The starting design was a helical minibinder of 91 residues, directed against a HigA2-like helix-turn-helix domain-containing protein from Cyanobacteriota. All structures and binding outcomes described here were computed, not measured.

Target sequence: MTQEPVFEESSGNVFADLGLEDASELFMRGKIGIQVLRLLSQRNLKQREISELLGIPQPEVSHLMKGEFQRFSEGKLLIFLKRLDTEINLHLRPRHASGQSAETVISL

Starting design: SSEIGRKFQRYLKATKKALKRALKKAEDEETKESIEIILKIANELKNENDIDGLLGVAADAAAATADAGITEEARELIELTAMTMELKKMQ

Folding the sequences together gives this model.
Amino acid sequence: MTQEPVFEESSGNVFADLGLEDASELFMRGKIGIQVLRLLSQRNLKQREISELLGIPQPEVSHLMKGEFQRFSEGKLLIFLKRLDTEINLHLRPRHASGQSAETVISL
Amino acid sequence: SSEIGRKFQRYLKATKKALKRALKKAEDEETKESIEIILKIANELKNENDIDGLLGVAADAAAATADAGITEEARELIELTAMTMELKKMQ
Repeated sequence: MTQEPVFEESSGNVFADLGLEDASELFMRGKIGIQVLRLLSQRNLKQREISELLGIPQPEVSHLMKGEFQRFSEGKLLIFLKRLDTEINLHLRPRHASGQSAETVISL
Repeated sequence: SSEIGRKFQRYLKATKKALKRALKKAEDEETKESIEIILKIANELKNENDIDGLLGVAADAAAATADAGITEEARELIELTAMTMELKKMQ
């Protein structure tokens, strides 16, 4: 019997708090993928136009629009965001930041 | 339809129901848009051949509701995600 993680407050990934390792990867791709779909919905594009914008064939657009984000790497999904003219900033901070709060920002 | 198919339909229905309740509780526009997109994806899922889609929908829904502080539905959606992972293993 393995130890269950202690869930205290939402830290942004409740599945990691429950020890669902595969769910953590799915969670990350899903969060990025939903933003891709949200931004696409704002443009009212046909699937052919999405294919041209994202640089992927129409069958892959179909998978994306069905929410099958696990078919795309995190890097690929981030590239889609860049093609949607989206600024991406990664904010890095130590987990035990009490009394020392250094933040690194990586602009993609 | 198989036992896997019946569980798929049950989990899909429960996921949509939790999302609809969460949509009514959502207070900011970004959260509402995310939930609506996830519901739109969920409405395209048909049967157990779409298990990867259901897993994604449940996980995305759990993330969106947890981030928004909609804790009751987030807990339900976390359970549905775990159940869907187990269902996928049965295939």

On the binder's second helix, Glu33 formed a salt bridge with target Arg38, while Ile37, Ile38 and Ile41 together covered target Ile34, Leu37, Arg38, Lys66 and Gly67. On its third helix, Leu55 and Ala59 met target Leu26, Asp60 met Ile34, Ala62 met Phe15, and Ala63 met Phe27 and Lys31, which also paired with binder Asp67. The fourth helix set Ile78 against target Val14, Phe15 and Leu18, and Thr81 against Phe15.

## Ile41 to glutamine

Introducing glutamine in place of binder Ile41 gave a decline in predicted binding. The isoleucine had rested against target Leu37, Lys66 and Gly67, whereas the mutant could not be placed reliably. A polar amide probably made a poor partner for the leucine.

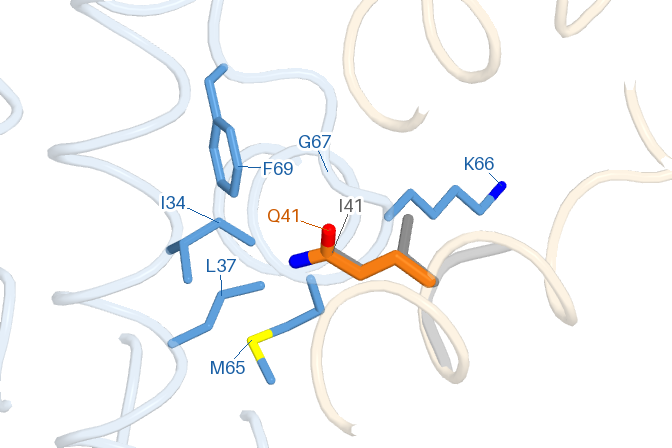
Glutamine (orange) in place of binder Ile41 (gray), overlaid on the earlier pose, with target residues including Leu37, Lys66 and Gly67 in blue. Each close-up shows one of several predicted models, with close polar atoms joined by dashes; only those that persist from model to model count as bonds in the text.

## Asp67 to arginine

With arginine in place of binder Asp67, the modelled complex weakened. The aspartate had formed a salt bridge with target Lys31, and no dependable pose emerged for the mutant. Repulsion between arginine and lysine was a plausible cause.

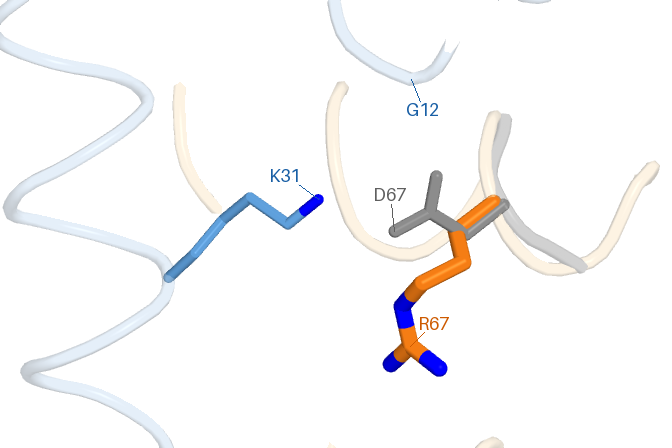
Arginine in place of binder Asp67, overlaid on the earlier pose, with target Gly12 and Lys31.

## Asp52 to glutamate

Taken on its own, glutamate in place of binder Asp52 appeared neutral for predicted binding and was not kept. The aspartate, on the third helix, had only grazed target Gln70. Preserving the charge at a marginal contact may have changed little, although the mutant's placement was uncertain.

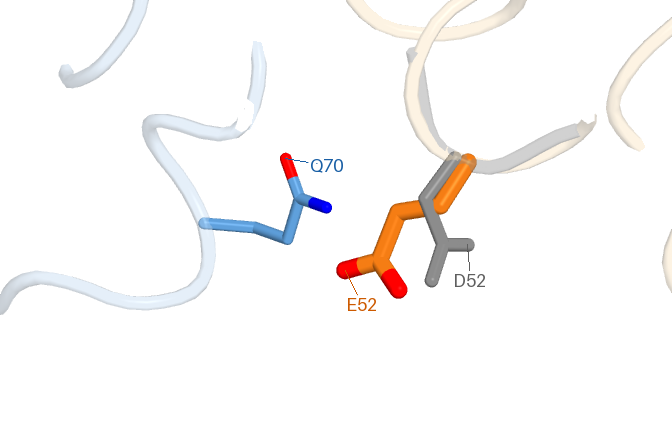
Glutamate in place of binder Asp52, overlaid on the earlier pose, with target Gln70.

## Ala59 to glutamine

For glutamine in place of binder Ala59, predicted binding was down. The alanine's methyl group had sat against target Leu26, and the mutant had no well-defined pose. This nonpolar spot probably could not accommodate a longer, polar side chain.

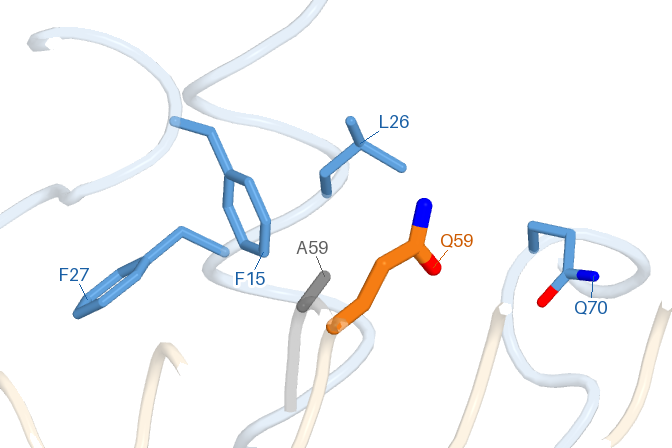
Glutamine in place of binder Ala59, with target Phe15, Leu26, Phe27 and Gln70.

## Ala62 to isoleucine

The mutant with isoleucine in place of binder Ala62 underperformed the running best in predicted binding. Alanine had contacted target Phe15, but the isoleucine's contacts could not be established. Although nonpolar groups generally suit aromatic rings, the branched side chain may have been too bulky.

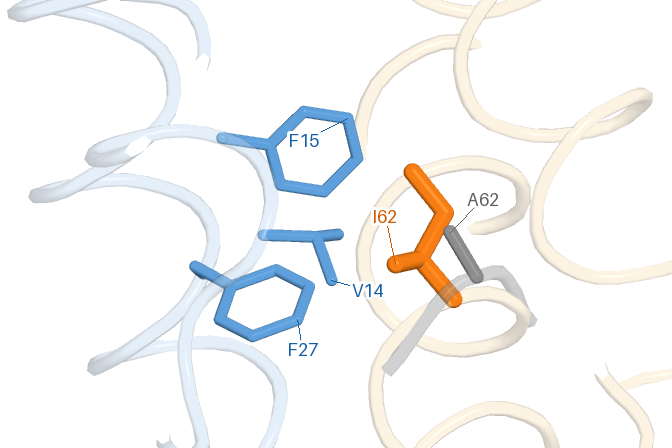
Isoleucine in place of binder Ala62, overlaid on the earlier pose, with target Val14, Phe15 and Phe27.

## Ile37 to aspartate

The mutant with aspartate in place of binder Ile37 was expected to bind less strongly. Isoleucine had lain against target Leu37 and Arg38, and the mutant's position was unresolved. Any attraction to the arginine apparently failed to compensate for the loss of nonpolar surface.

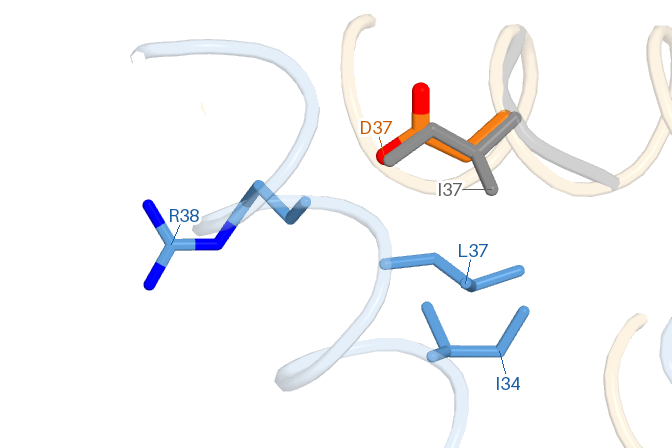
Aspartate in place of binder Ile37, overlaid on the earlier pose, with target Ile34, Leu37 and Arg38.

## Asp67 to asparagine

Introducing asparagine in place of binder Asp67 gave no clear shift in predicted binding, and aspartate stayed. The salt bridge with target Lys31 dwindled to a glancing contact. Together with the arginine result, this suggested that the negative charge was dispensable, but that a long, positive side chain was unwelcome.

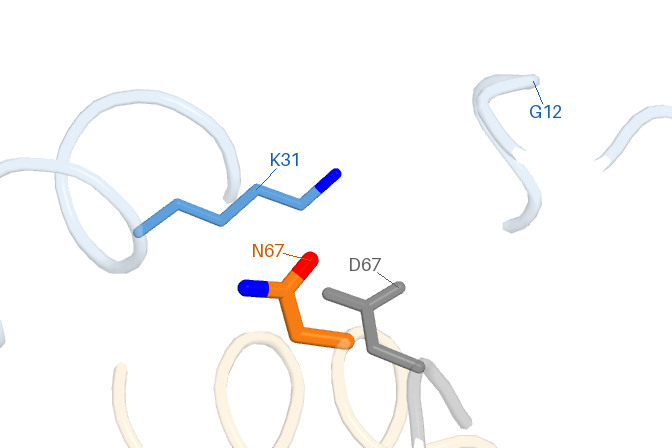
Asparagine in place of binder Asp67, with target Gly12 and Lys31.

## Ile37 to tyrosine

With tyrosine in place of binder Ile37, the modelled complex weakened. No convincing arrangement replaced the isoleucine's packing against target Leu37 and Arg38. Since aspartate had also fared poorly, the site seemed to prefer a nonpolar side chain of moderate size.

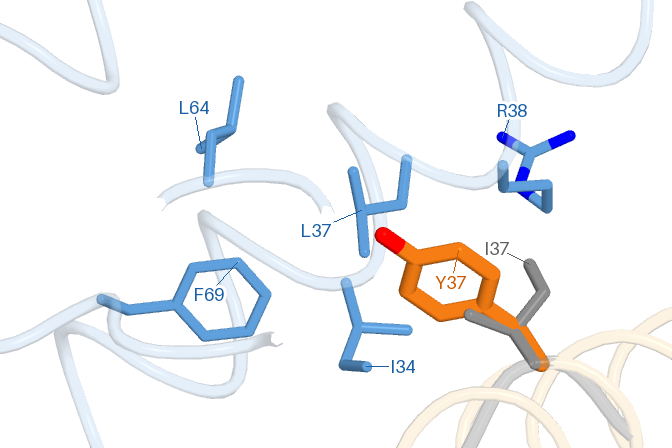
Tyrosine in place of binder Ile37, overlaid on the earlier pose, with target residues including Ile34, Leu37 and Arg38.

## Glu30 to isoleucine

Taken on its own, isoleucine in place of binder Glu30 appeared to favor predicted binding greatly, and this mutant became the running best. The glutamate, on the second helix, had brushed target Gln35, and isoleucine lightly touched both Gln35 and Arg38. Such faint contacts did not explain the size of the gain.

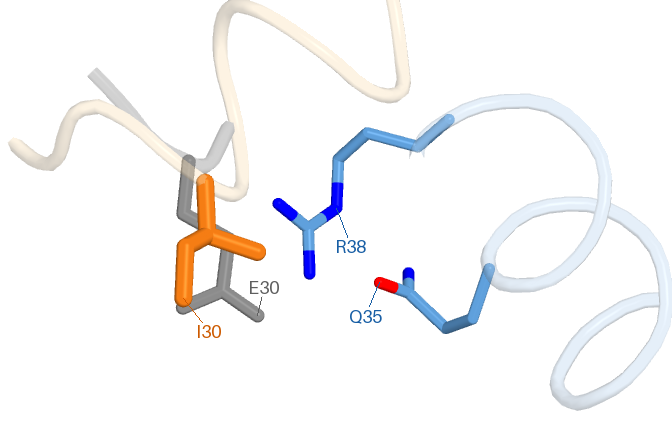
Isoleucine in place of binder Glu30, with target Gln35 and Arg38.

## Ile37 to tryptophan

For tryptophan in place of binder Ile37, predicted binding was sharply down from the new running best. Isoleucine had again fitted against target Leu37 and Arg38, while the mutant lacked a trustworthy pose. As with tyrosine, the aromatic side chain probably exceeded the available space.

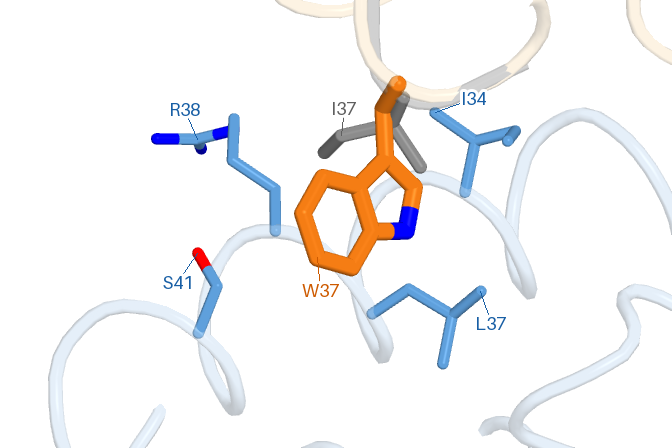
Tryptophan in place of binder Ile37, with target Ile34, Leu37, Arg38 and Ser41.

## Gly53 to serine

The mutant with serine in place of binder Gly53 outperformed the running best in predicted binding, and Ser53 was carried forward with Ile30. The glycine, on the third helix, had scarcely reached target Lys66 and Glu68, whereas serine formed a hydrogen bond to Glu68. That bond may have contributed, as may serine's lower backbone flexibility.

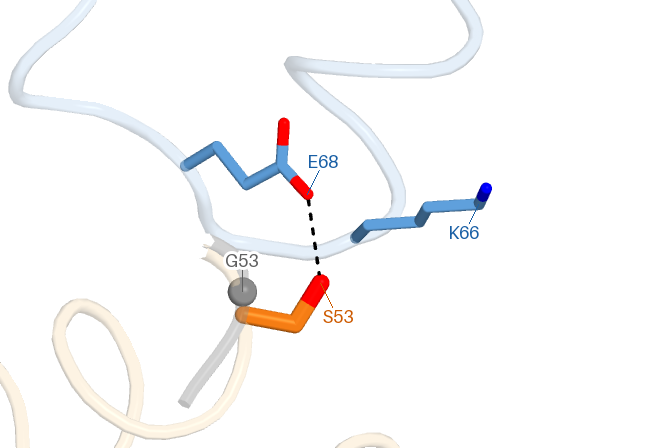
Serine in place of binder Gly53, with target Lys66 and Glu68.

## Thr81 to aspartate

The mutant with aspartate in place of binder Thr81 was expected to bind far less strongly. In the running best, the threonine leaned on target Phe27, but the mutant could not be positioned with confidence. Burying a carboxylate against an aromatic ring was probably costly.

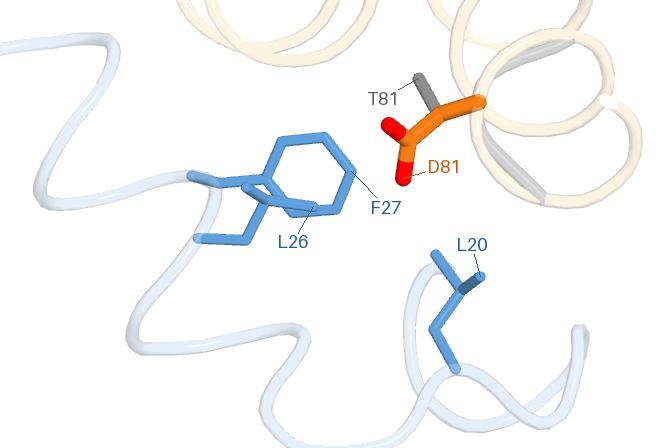
Aspartate in place of binder Thr81, overlaid on the earlier pose, with target Leu20, Leu26 and Phe27.

## Ser34 to phenylalanine

Introducing phenylalanine in place of binder Ser34 gave a steep decline in predicted binding. The serine, on the second helix, had hydrogen-bonded to target Gln35, and the mutant's binding mode was unclear. Phenylalanine lacks the hydroxyl and is much larger, and either difference could have been responsible.

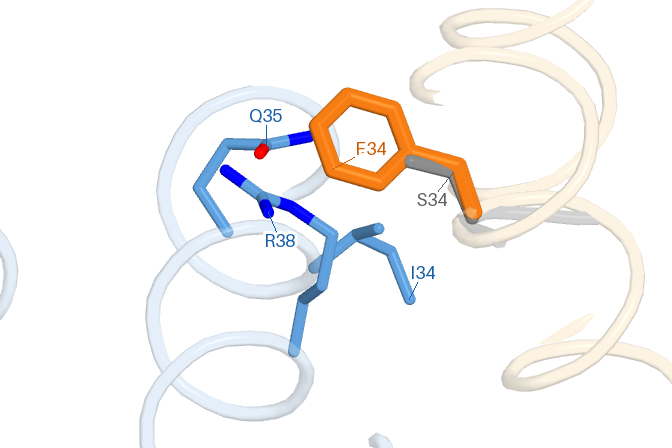
Phenylalanine in place of binder Ser34, overlaid on the earlier pose, with target Ile34, Gln35 and Arg38.

## Asp60 to threonine

With threonine in place of binder Asp60, the modelled complex strengthened greatly, and Thr60 joined Ile30 and Ser53 in the running best. Threonine kept the aspartate's contacts with target Ile34 and Phe69 and added Gly30. Elsewhere, binder Ile37 gained contact with target Ile34, and the hydrogen bond from binder Ser53 moved from target Glu68 to the backbone of Lys66. Removing a charge from these nonpolar surroundings probably allowed a better fit.

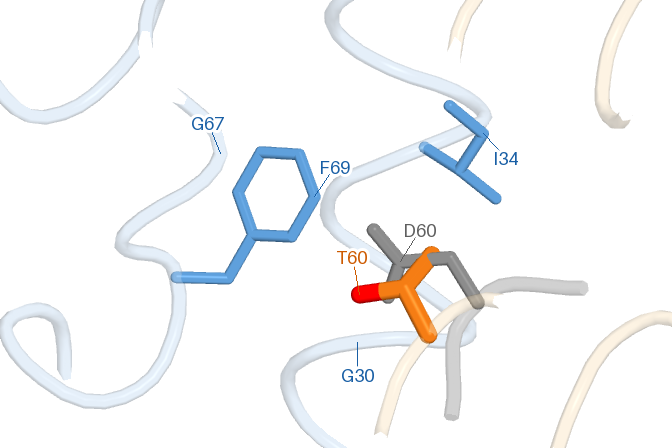
Threonine in place of binder Asp60, with target Gly30, Ile34, Gly67 and Phe69.

## Arg75 to tyrosine

Taken on its own, tyrosine in place of binder Arg75 appeared neutral for predicted binding and was not adopted. Neither residue made persistent contact with the target from this fourth-helix position, which likely explained the result.

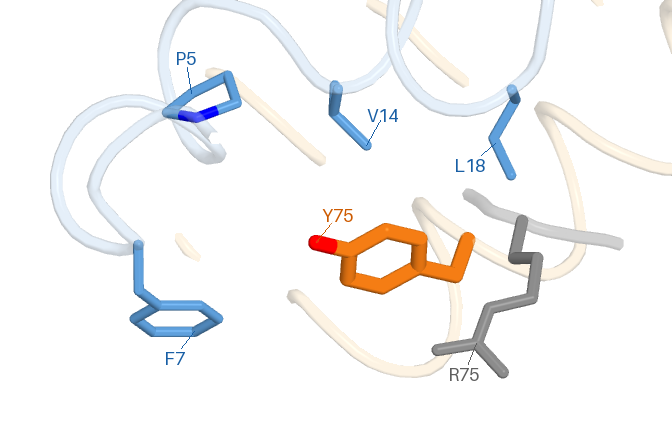
Tyrosine in place of binder Arg75, with target Pro5, Phe7, Val14 and Leu18.

## Ala66 to leucine

For leucine in place of binder Ala66, predicted binding was essentially flat, and alanine stayed. This third-helix position did not consistently engage the target before or after the substitution, so the added nonpolar surface apparently went unused.

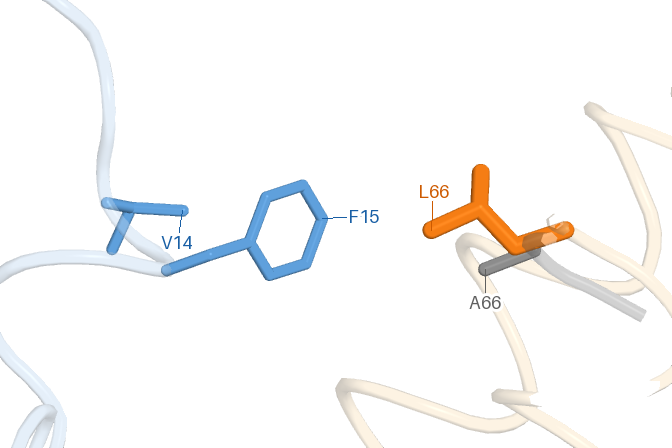
Leucine in place of binder Ala66, with target Val14 and Phe15.

## Overall best design and target preferences

The overall best design carried isoleucine in place of Glu30, serine in place of Gly53 and threonine in place of Asp60. It was predicted to bind far better than the starting design, and its interface was modelled with confidence.

Final design: SSEIGRKFQRYLKATKKALKRALKKAEDEITKESIEIILKIANELKNENDIDSLLGVAATAAAATADAGITEEARELIELTAMTMELKKMQ

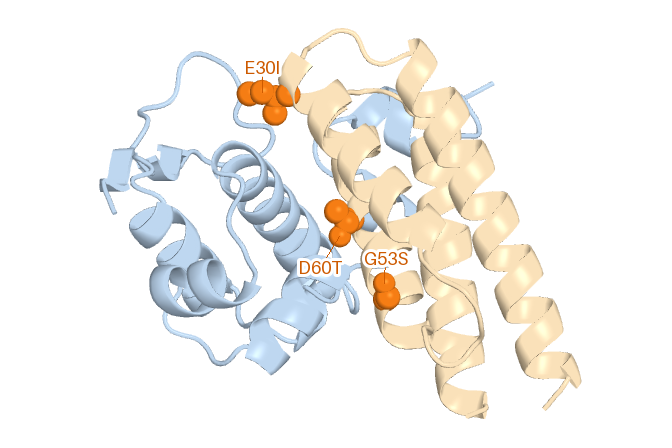
The final complex, with the target in pale blue, the binder in pale orange and the side chains that differ from the start as orange spheres.

The predictions favored a closely fitted, uncharged core. On the binder's second helix, this meant isoleucines at 37, 38 and 41 against target Ile34, Leu37, Arg38 and Lys66, plus isoleucine at 30, which lay against Arg38 in the final complex. On the third, it meant threonine at 60 against target Gly30, Ile34 and Phe69, and small side chains at 59 and 62 beside target Leu26 and Phe27. Binder Thr81 also met Phe27, while Leu55, Ala63, Ile78 and Met85 extended the packing but were never varied.

Around that core, the predictions favored small hydrogen-bonding residues, with binder Ser34 reaching target Gln35 and binder Ser53 reaching the backbone of target Lys66. Binder Glu33, Asp52 and Asp67 paired with target Arg38, Arg71 and Lys31, respectively, although asparagine had served about as well at 67. The substitutions to avoid, by these predictions, were added bulk at binder positions 34, 59 and 62, aromatic rings at 37, aspartate at 37, 60 or 81, glutamine at 41, and arginine at 67.